Editing a nanobody against the flagellar protein FliT

The starting design was a 116-residue nanobody, modelled against a largely helical surface of FliT from Dechloromonas.

Target sequence: MQTDSVLSEIDHLTLKMRDLARSEDWDALTLLENARRTLLVKIDAKAVRAPNNQALVQKIVSNNETIMHLAQNRKEDIGLLLGAFGGPNTEN

Starting nanobody: QVQLQESGGGLVQAGGSLRLSCVASGRISDSNLMVWFRQAPGKERKFVAAIFKSNTGYAESVKGRFTISRDNAKNTVHLQMNSLKPEDTAVYYCHSADVYSDDNYWGKGTQVTVSS

Predicted starting complex, target first:
């Protein structure tokens, strides 16, 4: 339950970051990205791979990819690393 | 339903200080992203400062002069504005975004006027 709560918070942060990217609010996005990094340090890689969490993980990865594309199109230098979320296929 | 009310604006001489407050009618917590924006006449609304949990961020133009803080017990966010300049003249808006929902709330704004 604690791990699911952390993943849920990462999901909501990532979704809010996507909304900020779409509105070009890059300073606020960076603040949330810093907060998300703090949570990513806490997350266990086993929890990320757990079958129960796959839908949530896929949502997070998909939204993070959207943020990365929006930032690249605007030439914004924002680090959007997901660490333990990245399988070989999602971060290549 | 959350309503935000800004206060503390006014007329001040350059170099002076003001402290803005944003009071929420409902519960706000560390999970809320609280942002101050400002909008000068005829210009687009611009980011000023934000706070989320223990993290703060500032527009480059206000770093070192403005400080954002949050008092969750009073459902209040503050913006301490020091060393004010005429270019800080704007309507200042408080914005709350709940990380766990799609809810976003805006205050009605408070006027800050800095005279030279």
């Amino acid at each position: 339950m604690q791990t699911d709560s952390v993943l849920s918070e990462i999901d909501h942060l990532t979704l809010k970051m996507r909304d900020l990217a779409r509105s070009e609010d890059w300073d606020a996005l960076t603040l949330l990205e810093n907060a998300r990094r703090t949570l990513l340090v806490k997350i266990d890689a086993k929890a990320v791979r757990a079958p129960n969490n796959q839908a949530l993980v896929q949502k997070i990865v998909s939204n993070n990819e959207t943020i990365m594309h929006l930032a690249q199109n605007r030439k914004e230098d924002i680090g959007l690393l997901l660490g333990a979320f990245g399988g070989p296929n999602t971060e290549n | 339903q959350v309503q935000l009310q800004e206060s503390g604006g006014g007329l001040v001489q350059a170099g002076g200080s003001l402290r803005l407050s944003c009071v929420a009618s409902g519960r706000i917590s560390d999970s809320n992203l609280m942002v101050w924006f400002r909008q000068a006449p005829g210009k687009e609304r611009k980011f000023v400062a934000a706070i989320f949990k223990s993290n703060t961020g500032y527009a480059e133009s206000v770093k070192g002069r403005f400080t954002i803080s949050r008092d969750n017990a009073k459902n209040t966010v503050h913006l301490q504005m020091n060393s004010l300049k005429p270019e800080d003249t704007a309507v200042y808006y408080c914005h709350s975004a709940d990380v766990y929902s799609d809810d976003n709330y805006w205050g009605k704004g408070t006027q800050v006027t800095v005279s030279s």

Residues are numbered sequentially along each chain, without an antibody numbering scheme. All structures and binding outcomes here were computed, and none was measured.

The nanobody used all three of its binding loops. Leu33 in CDR1 and Phe52 and Asn55 in CDR2 covered a greasy patch formed by the target's Leu13, Leu31, Leu32 and Ala35, while framework residue Phe47 rested on the target's Asp27 and Ala28. In CDR3, Val99 lay against the target's His12 and Leu13, and Tyr100 against its Glu9 and His12. That glutamate also formed a hydrogen bond with Tyr100 and a salt bridge with the nanobody's Lys53. The target's Lys16 made backbone hydrogen bonds with Asp98 and Ser101.

The first round tried Asp98→Trp in CDR3: a worse binder, by prediction. The aspartate's link to the target's Lys16 had involved backbone, so a new side chain might have seemed harmless. With tryptophan, however, the complex could not be placed reliably, which left the cause unclear.

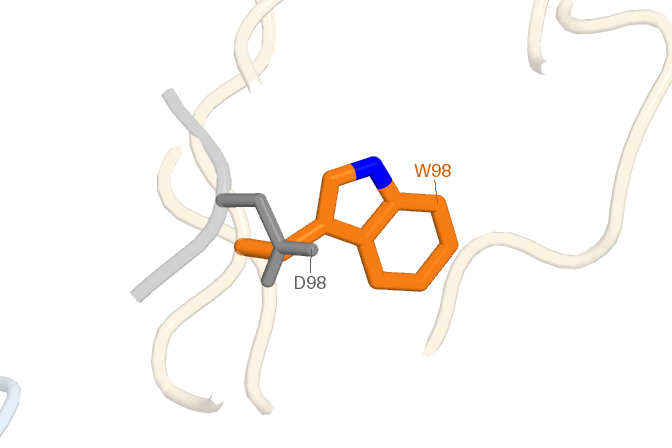
Asp98→Trp, with the old side chain in gray and the new one in orange; target residues, blue in these close-ups, are too distant to appear here. Here and below, any dashes link polar atoms that lie close in one sampled model; a bond that most other predictions lack is treated as absent in the text.

Here is what Val99→Trp did in round two: it sharply lowered predicted affinity. Valine had fitted against the target's His12 and Leu13, and the variant had no dependable binding position. A large indole probably needed more room than this spot on the helix offered.

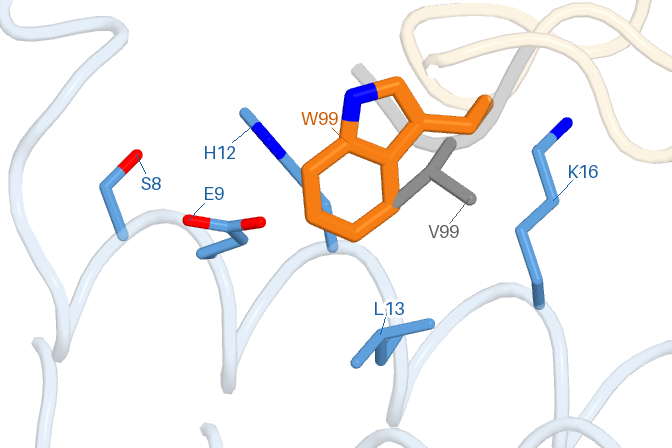
Val99→Trp beside the target's Ser8, Glu9, His12, Leu13 and Lys16.

With Ser101→Trp and Asp102→Tyr applied in round three, predicted binding was greatly reduced. These CDR3 residues had both been near the target's Lys16, the serine making a backbone hydrogen bond and the aspartate just grazing it. No convincing complex emerged. Two large rings may have crowded a polar stretch of loop, though either could have been responsible.

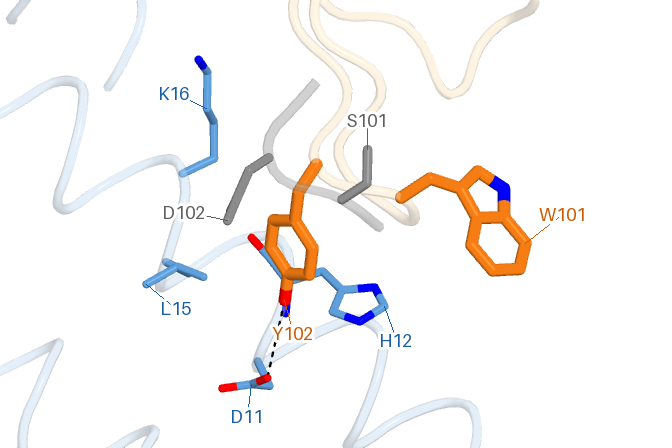
Ser101→Trp and Asp102→Tyr near the target's Asp11, His12, Leu15 and Lys16.

In round four, the predicted effect of Gly57→Tyr and Tyr100→Ser, judged against the best design so far, was a large reduction in binding. Gly57 in CDR2 had only brushed the target's Leu31, whereas Tyr100 had covered its Glu9 and His12. Serine keeps a hydroxyl but has neither the reach nor the ring of tyrosine. That loss is a plausible cause, but the variant's placement was uncertain and the new tyrosine may also have interfered.

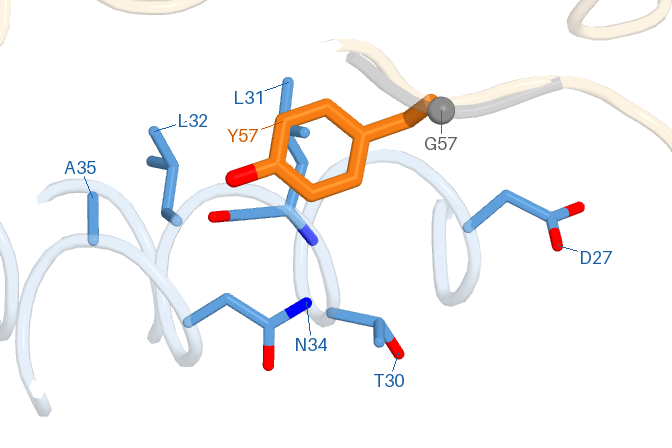
Gly57→Tyr, laid onto the earlier design's pose, with the target's Asp27, Thr30, Leu31, Leu32, Asn34 and Ala35.

Following Leu33→Phe in round five, the nanobody was expected to bind far less tightly. This CDR1 leucine had nestled against the target's Leu32, and with phenylalanine there was no trustworthy fit. Both side chains are hydrophobic, so the result suggests that shape mattered here as well as greasiness.

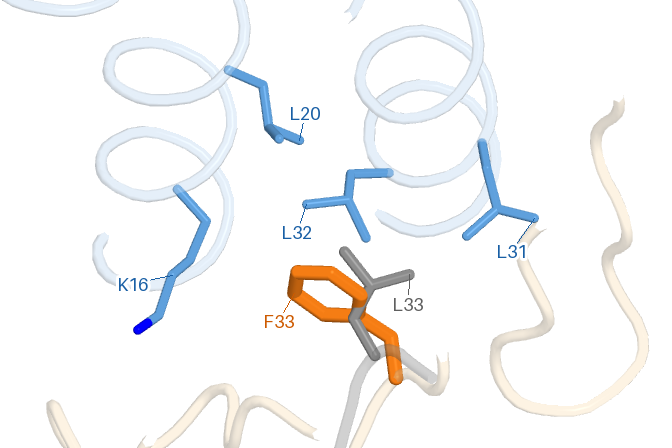
Leu33→Phe among the target's Lys16, Leu20, Leu31 and Leu32.

Predicted binding after round six's Leu33→Ser and Tyr100→Arg was much weaker. Serine offered little to replace leucine's contact with the target's Leu32. Arginine could in principle have paired with the target's Glu9, but it came at the cost of tyrosine's ring, and the model settled on no clear arrangement. The two effects could not be separated, and the starting design remained the best so far.

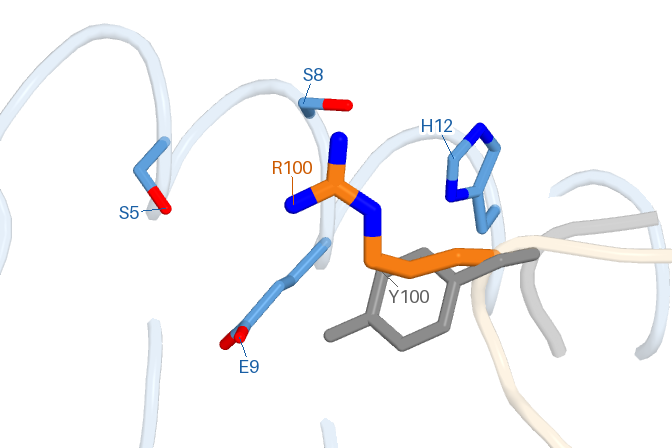
Tyr100→Arg near the target's Ser5, Ser8, Glu9 and His12.

Round seven brought Asn55→Phe and Ala97→Gly: a much better binder in the prediction. In CDR2, Asn55 had touched only the target's Leu31, while phenylalanine spread along the helix to Asn34, Ala35 and Thr38 as well. Position 97 in CDR3 skimmed the target's Lys16 both before and after. That lysine lost its backbone hydrogen bonds with Asp98 and Ser101 and gained a bond with the nanobody's Asn104. The ring's wider coverage is the more visible explanation, but glycine may have helped the loop adjust. Both edits were carried forward.

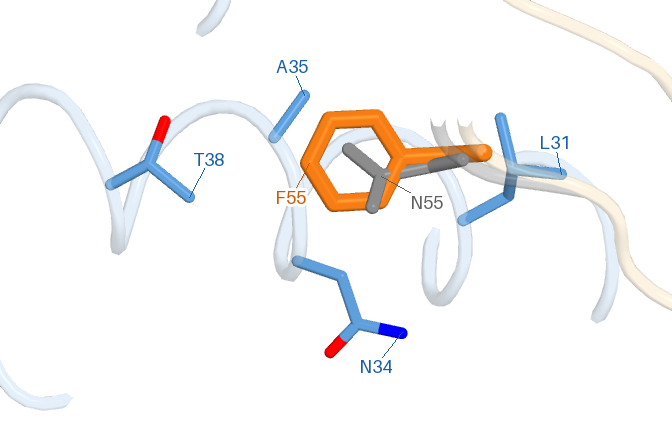
Asn55→Phe with the target's Leu31, Asn34, Ala35 and Thr38.

What Asp98→Ile did in round eight was to lower predicted affinity steeply. Both residues made only glancing contact with the target's Lys16, but the nanobody's Tyr100 lost its hydrogen bond to the target's Glu9. Isoleucine may have shifted the loop, although the contacts do not fully explain so large a drop.

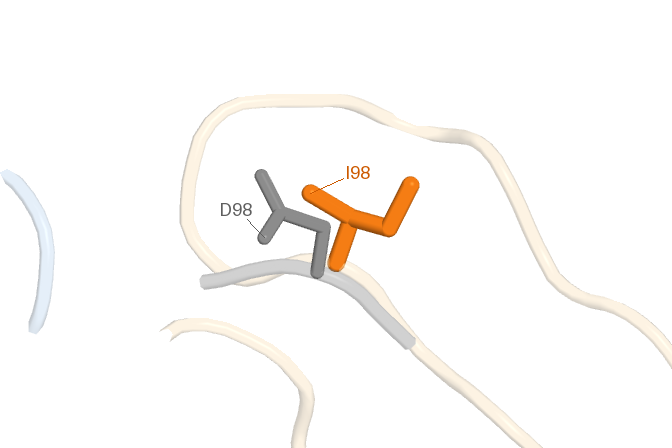
Asp98→Ile, with no target residue near enough to be drawn.

With Ser31→Tyr applied in round nine, modelled binding was enhanced. This CDR1 serine had made no consistent contact, and the longer tyrosine reached the target's Glu9, presumably laying its ring against the glutamate's side chain. Tyr100 again lost its hydrogen bond to Glu9, so that bond was evidently dispensable in this setting. Tyr31 joined the best design so far.

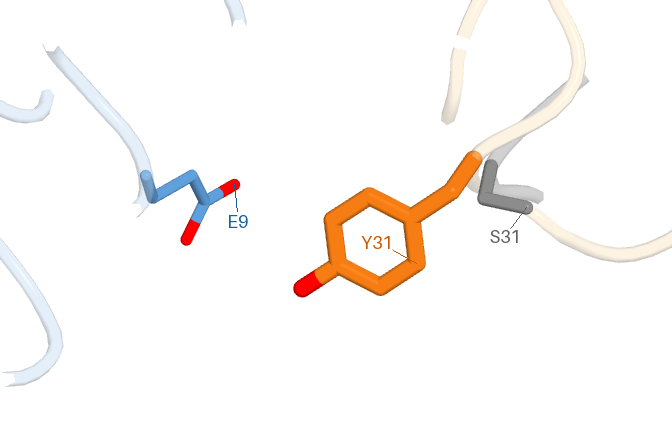
Ser31→Tyr next to the target's Glu9.

Round ten combined Tyr31→Lys, Leu33→Ile, Phe52→Leu and Val99→Thr, and the computed effect on binding was a large reduction. The original residues had touched the target's Glu9, His12, Leu13, Leu32 and Ala35 between them, and the variant could not be positioned with any certainty. Several of these swaps look conservative, yet together they removed two rings, moved a branch point and made a greasy contact polar. No single edit could be blamed.

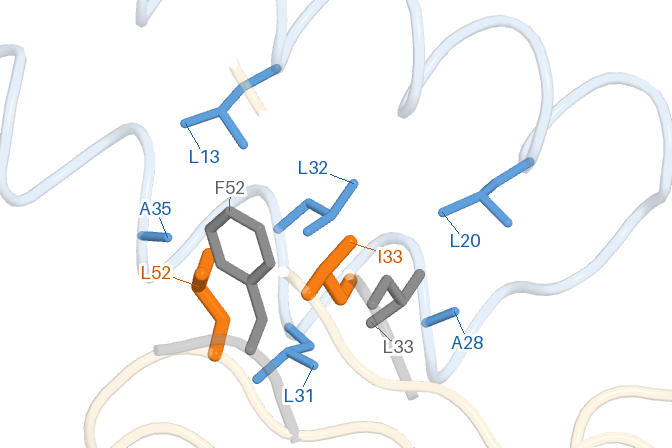
Phe52→Leu and Leu33→Ile among the target's Leu13, Leu20, Ala28, Leu31, Leu32 and Ala35.

Following Asp98→Glu in round eleven, the nanobody was predicted to bind about as tightly as the best design so far. Glutamate kept the negative charge and, like aspartate, scarcely met the target's Lys16. The extra length seemed to find nothing useful, and the edit was not kept.

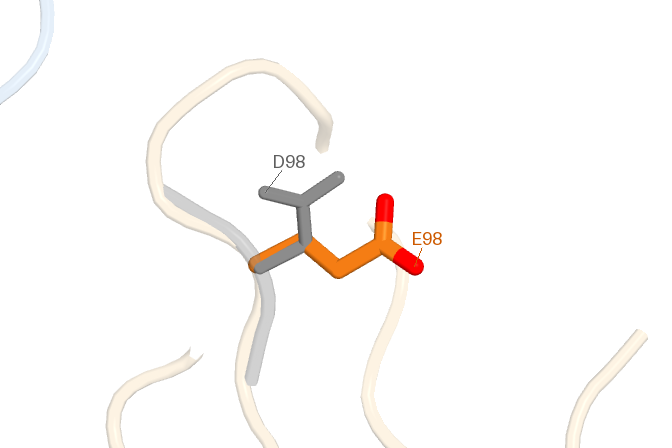
Asp98→Glu, with no target residue within drawing distance.

Computed binding after Phe52→Leu and Phe55→Leu in round twelve was greatly reduced. The two CDR2 rings had covered a strip running from the target's Leu13 across Leu31 and Leu32 to Thr38. With leucines, no reliable complex was found. The smaller, branched side chains probably could not supply the same broad surface at one or both positions.

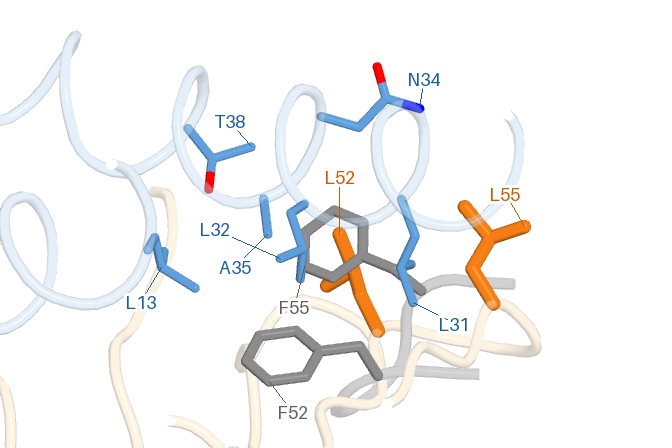
Phe52→Leu and Phe55→Leu with the target's Leu13, Leu31, Leu32, Asn34, Ala35 and Thr38.

Round thirteen made Gly97→Phe and Asp98→Lys: a far worse predicted binder. Where the old residues had hardly reached the target's Lys16, Phe97 now met its Leu20, and Lys98 and Ser101 made backbone hydrogen bonds with Lys16. The nanobody's Phe52 also picked up the target's Leu31, while Asn104 lost its bond to Lys16. These mostly added contacts do not explain the drop. Strain from the ring or an unwelcome positive charge near Lys16 is possible, but neither was tested alone.

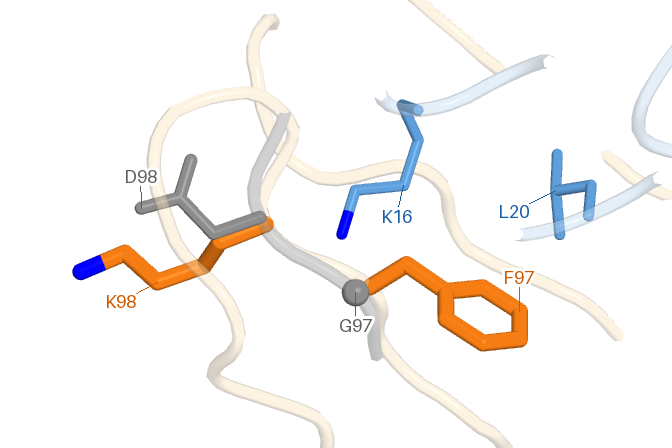
Gly97→Phe and Asp98→Lys near the target's Lys16 and Leu20.

In round fourteen, Tyr31→Phe, Phe52→Leu, Val99→Ile and Tyr100→Asp lowered predicted affinity a great deal. Contacts with the target's Glu9, His12, Leu13, Leu32 and Ala35 gave way to an unresolved placement. Aspartate replaced a ring with a negative charge near the target's acidic Glu9, which could be unfavorable. Leucine at 52 had again appeared in a large loss, though always alongside other edits.

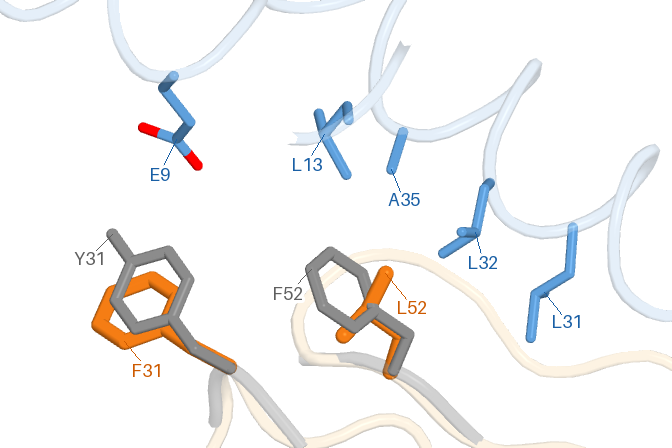
Phe52→Leu and Tyr31→Phe, laid onto the earlier design's pose, with the target's Glu9, Leu13, Leu31, Leu32 and Ala35.

With Phe52→Tyr, Gly57→Arg, Gly97→Leu and Asp98→Pro applied in round fifteen, predicted binding improved. Tyr52 kept phenylalanine's contacts with the target's Leu13, Leu32 and Ala35, added Leu31 and formed a hydrogen bond with Glu9. Its hydroxyl suited a spot where a greasy patch borders an acid. Arg57 stretched along the target's Thr30 and Leu31 to make a salt bridge with Asp27, well beyond glycine's reach.

In CDR3, Leu97 now leaned on the target's Lys16, whose long carbon chain can serve as a hydrophobic surface, and Pro98 and Ser101 made backbone hydrogen bonds with it. Proline may have steadied the loop. Since tryptophan and isoleucine had fared badly at 98, backbone shape is a likelier reason than hydrophobicity. The four edits were carried forward together and share the credit.

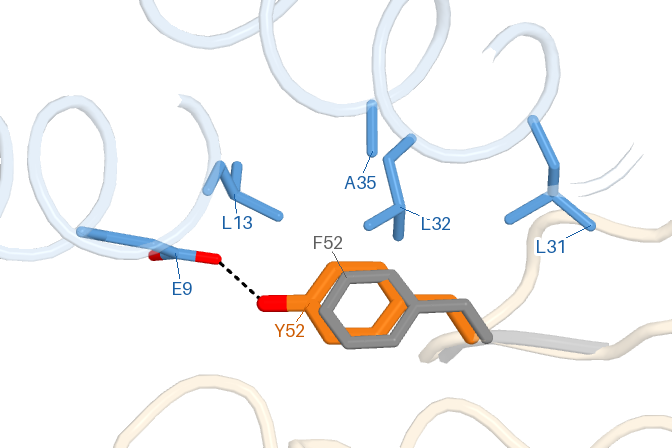
Phe52→Tyr with the target's Glu9, Leu13, Leu31, Leu32 and Ala35.

The predicted effect of round sixteen's Arg57→Lys and Tyr100→Phe, judged against the best design so far, was roughly neutral. Lysine still lay along the target's Asp27, Thr30 and Leu31 but lacked the salt bridge. Phenylalanine covered the target's Glu9 and His12 as tyrosine had, and a close approach between the nanobody's Asp102 and the like-charged target Asp19 disappeared. Either the changes offset each other or none mattered much. Neither edit was kept.

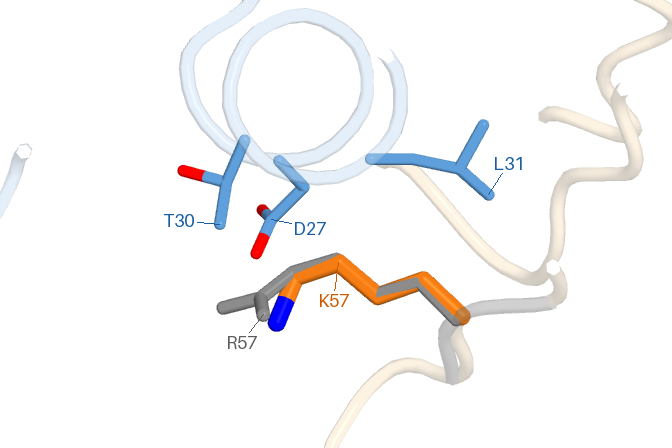
Arg57→Lys beside the target's Asp27, Thr30 and Leu31.

The best design overall came from round fifteen and carried Ser31→Tyr, Phe52→Tyr, Asn55→Phe, Gly57→Arg, Ala97→Leu and Asp98→Pro. It had a confidently modelled interface and was predicted to bind far better than the start.

Final nanobody: QVQLQESGGGLVQAGGSLRLSCVASGRISDYNLMVWFRQAPGKERKFVAAIYKSFTRYAESVKGRFTISRDNAKNTVHLQMNSLKPEDTAVYYCHSLPVYSDDNYWGKGTQVTVSS

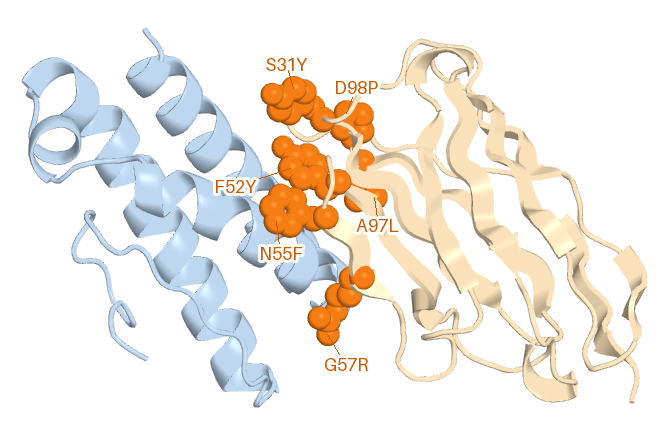
The whole final complex, with the target in pale blue, the nanobody in pale orange and the side chains that differ from the start as orange spheres.

For this target, the predictions favor broad aromatic coverage of the surface from Leu13 through Leu31 and Leu32 to Thr38, supplied by the nanobody's Tyr52 and Phe55, with a snug leucine at 33. Around the target's Glu9 and His12, they favor tyrosine at nanobody position 31, a compact valine at 99 and a ring at 100 whose hydroxyl appears optional. Lys53 and Phe47 held their contacts with the target's Glu9 and Asp27 but were never varied. A long, basic side chain at 57 appears to suit the target's Asp27, even without a salt bridge, and Leu97 with Pro98 appears to suit its Lys16, though these were only tested in combination.

The predictions argue against larger rings at nanobody positions 33 and 99, tryptophan or isoleucine at 98, and paired bulky aromatics at 101 and 102. They also disfavor the combinations that stripped rings from 52, 55 or 100. The gains came with side chains that reached uncovered target surface while the existing hydrophobic contacts stayed in place.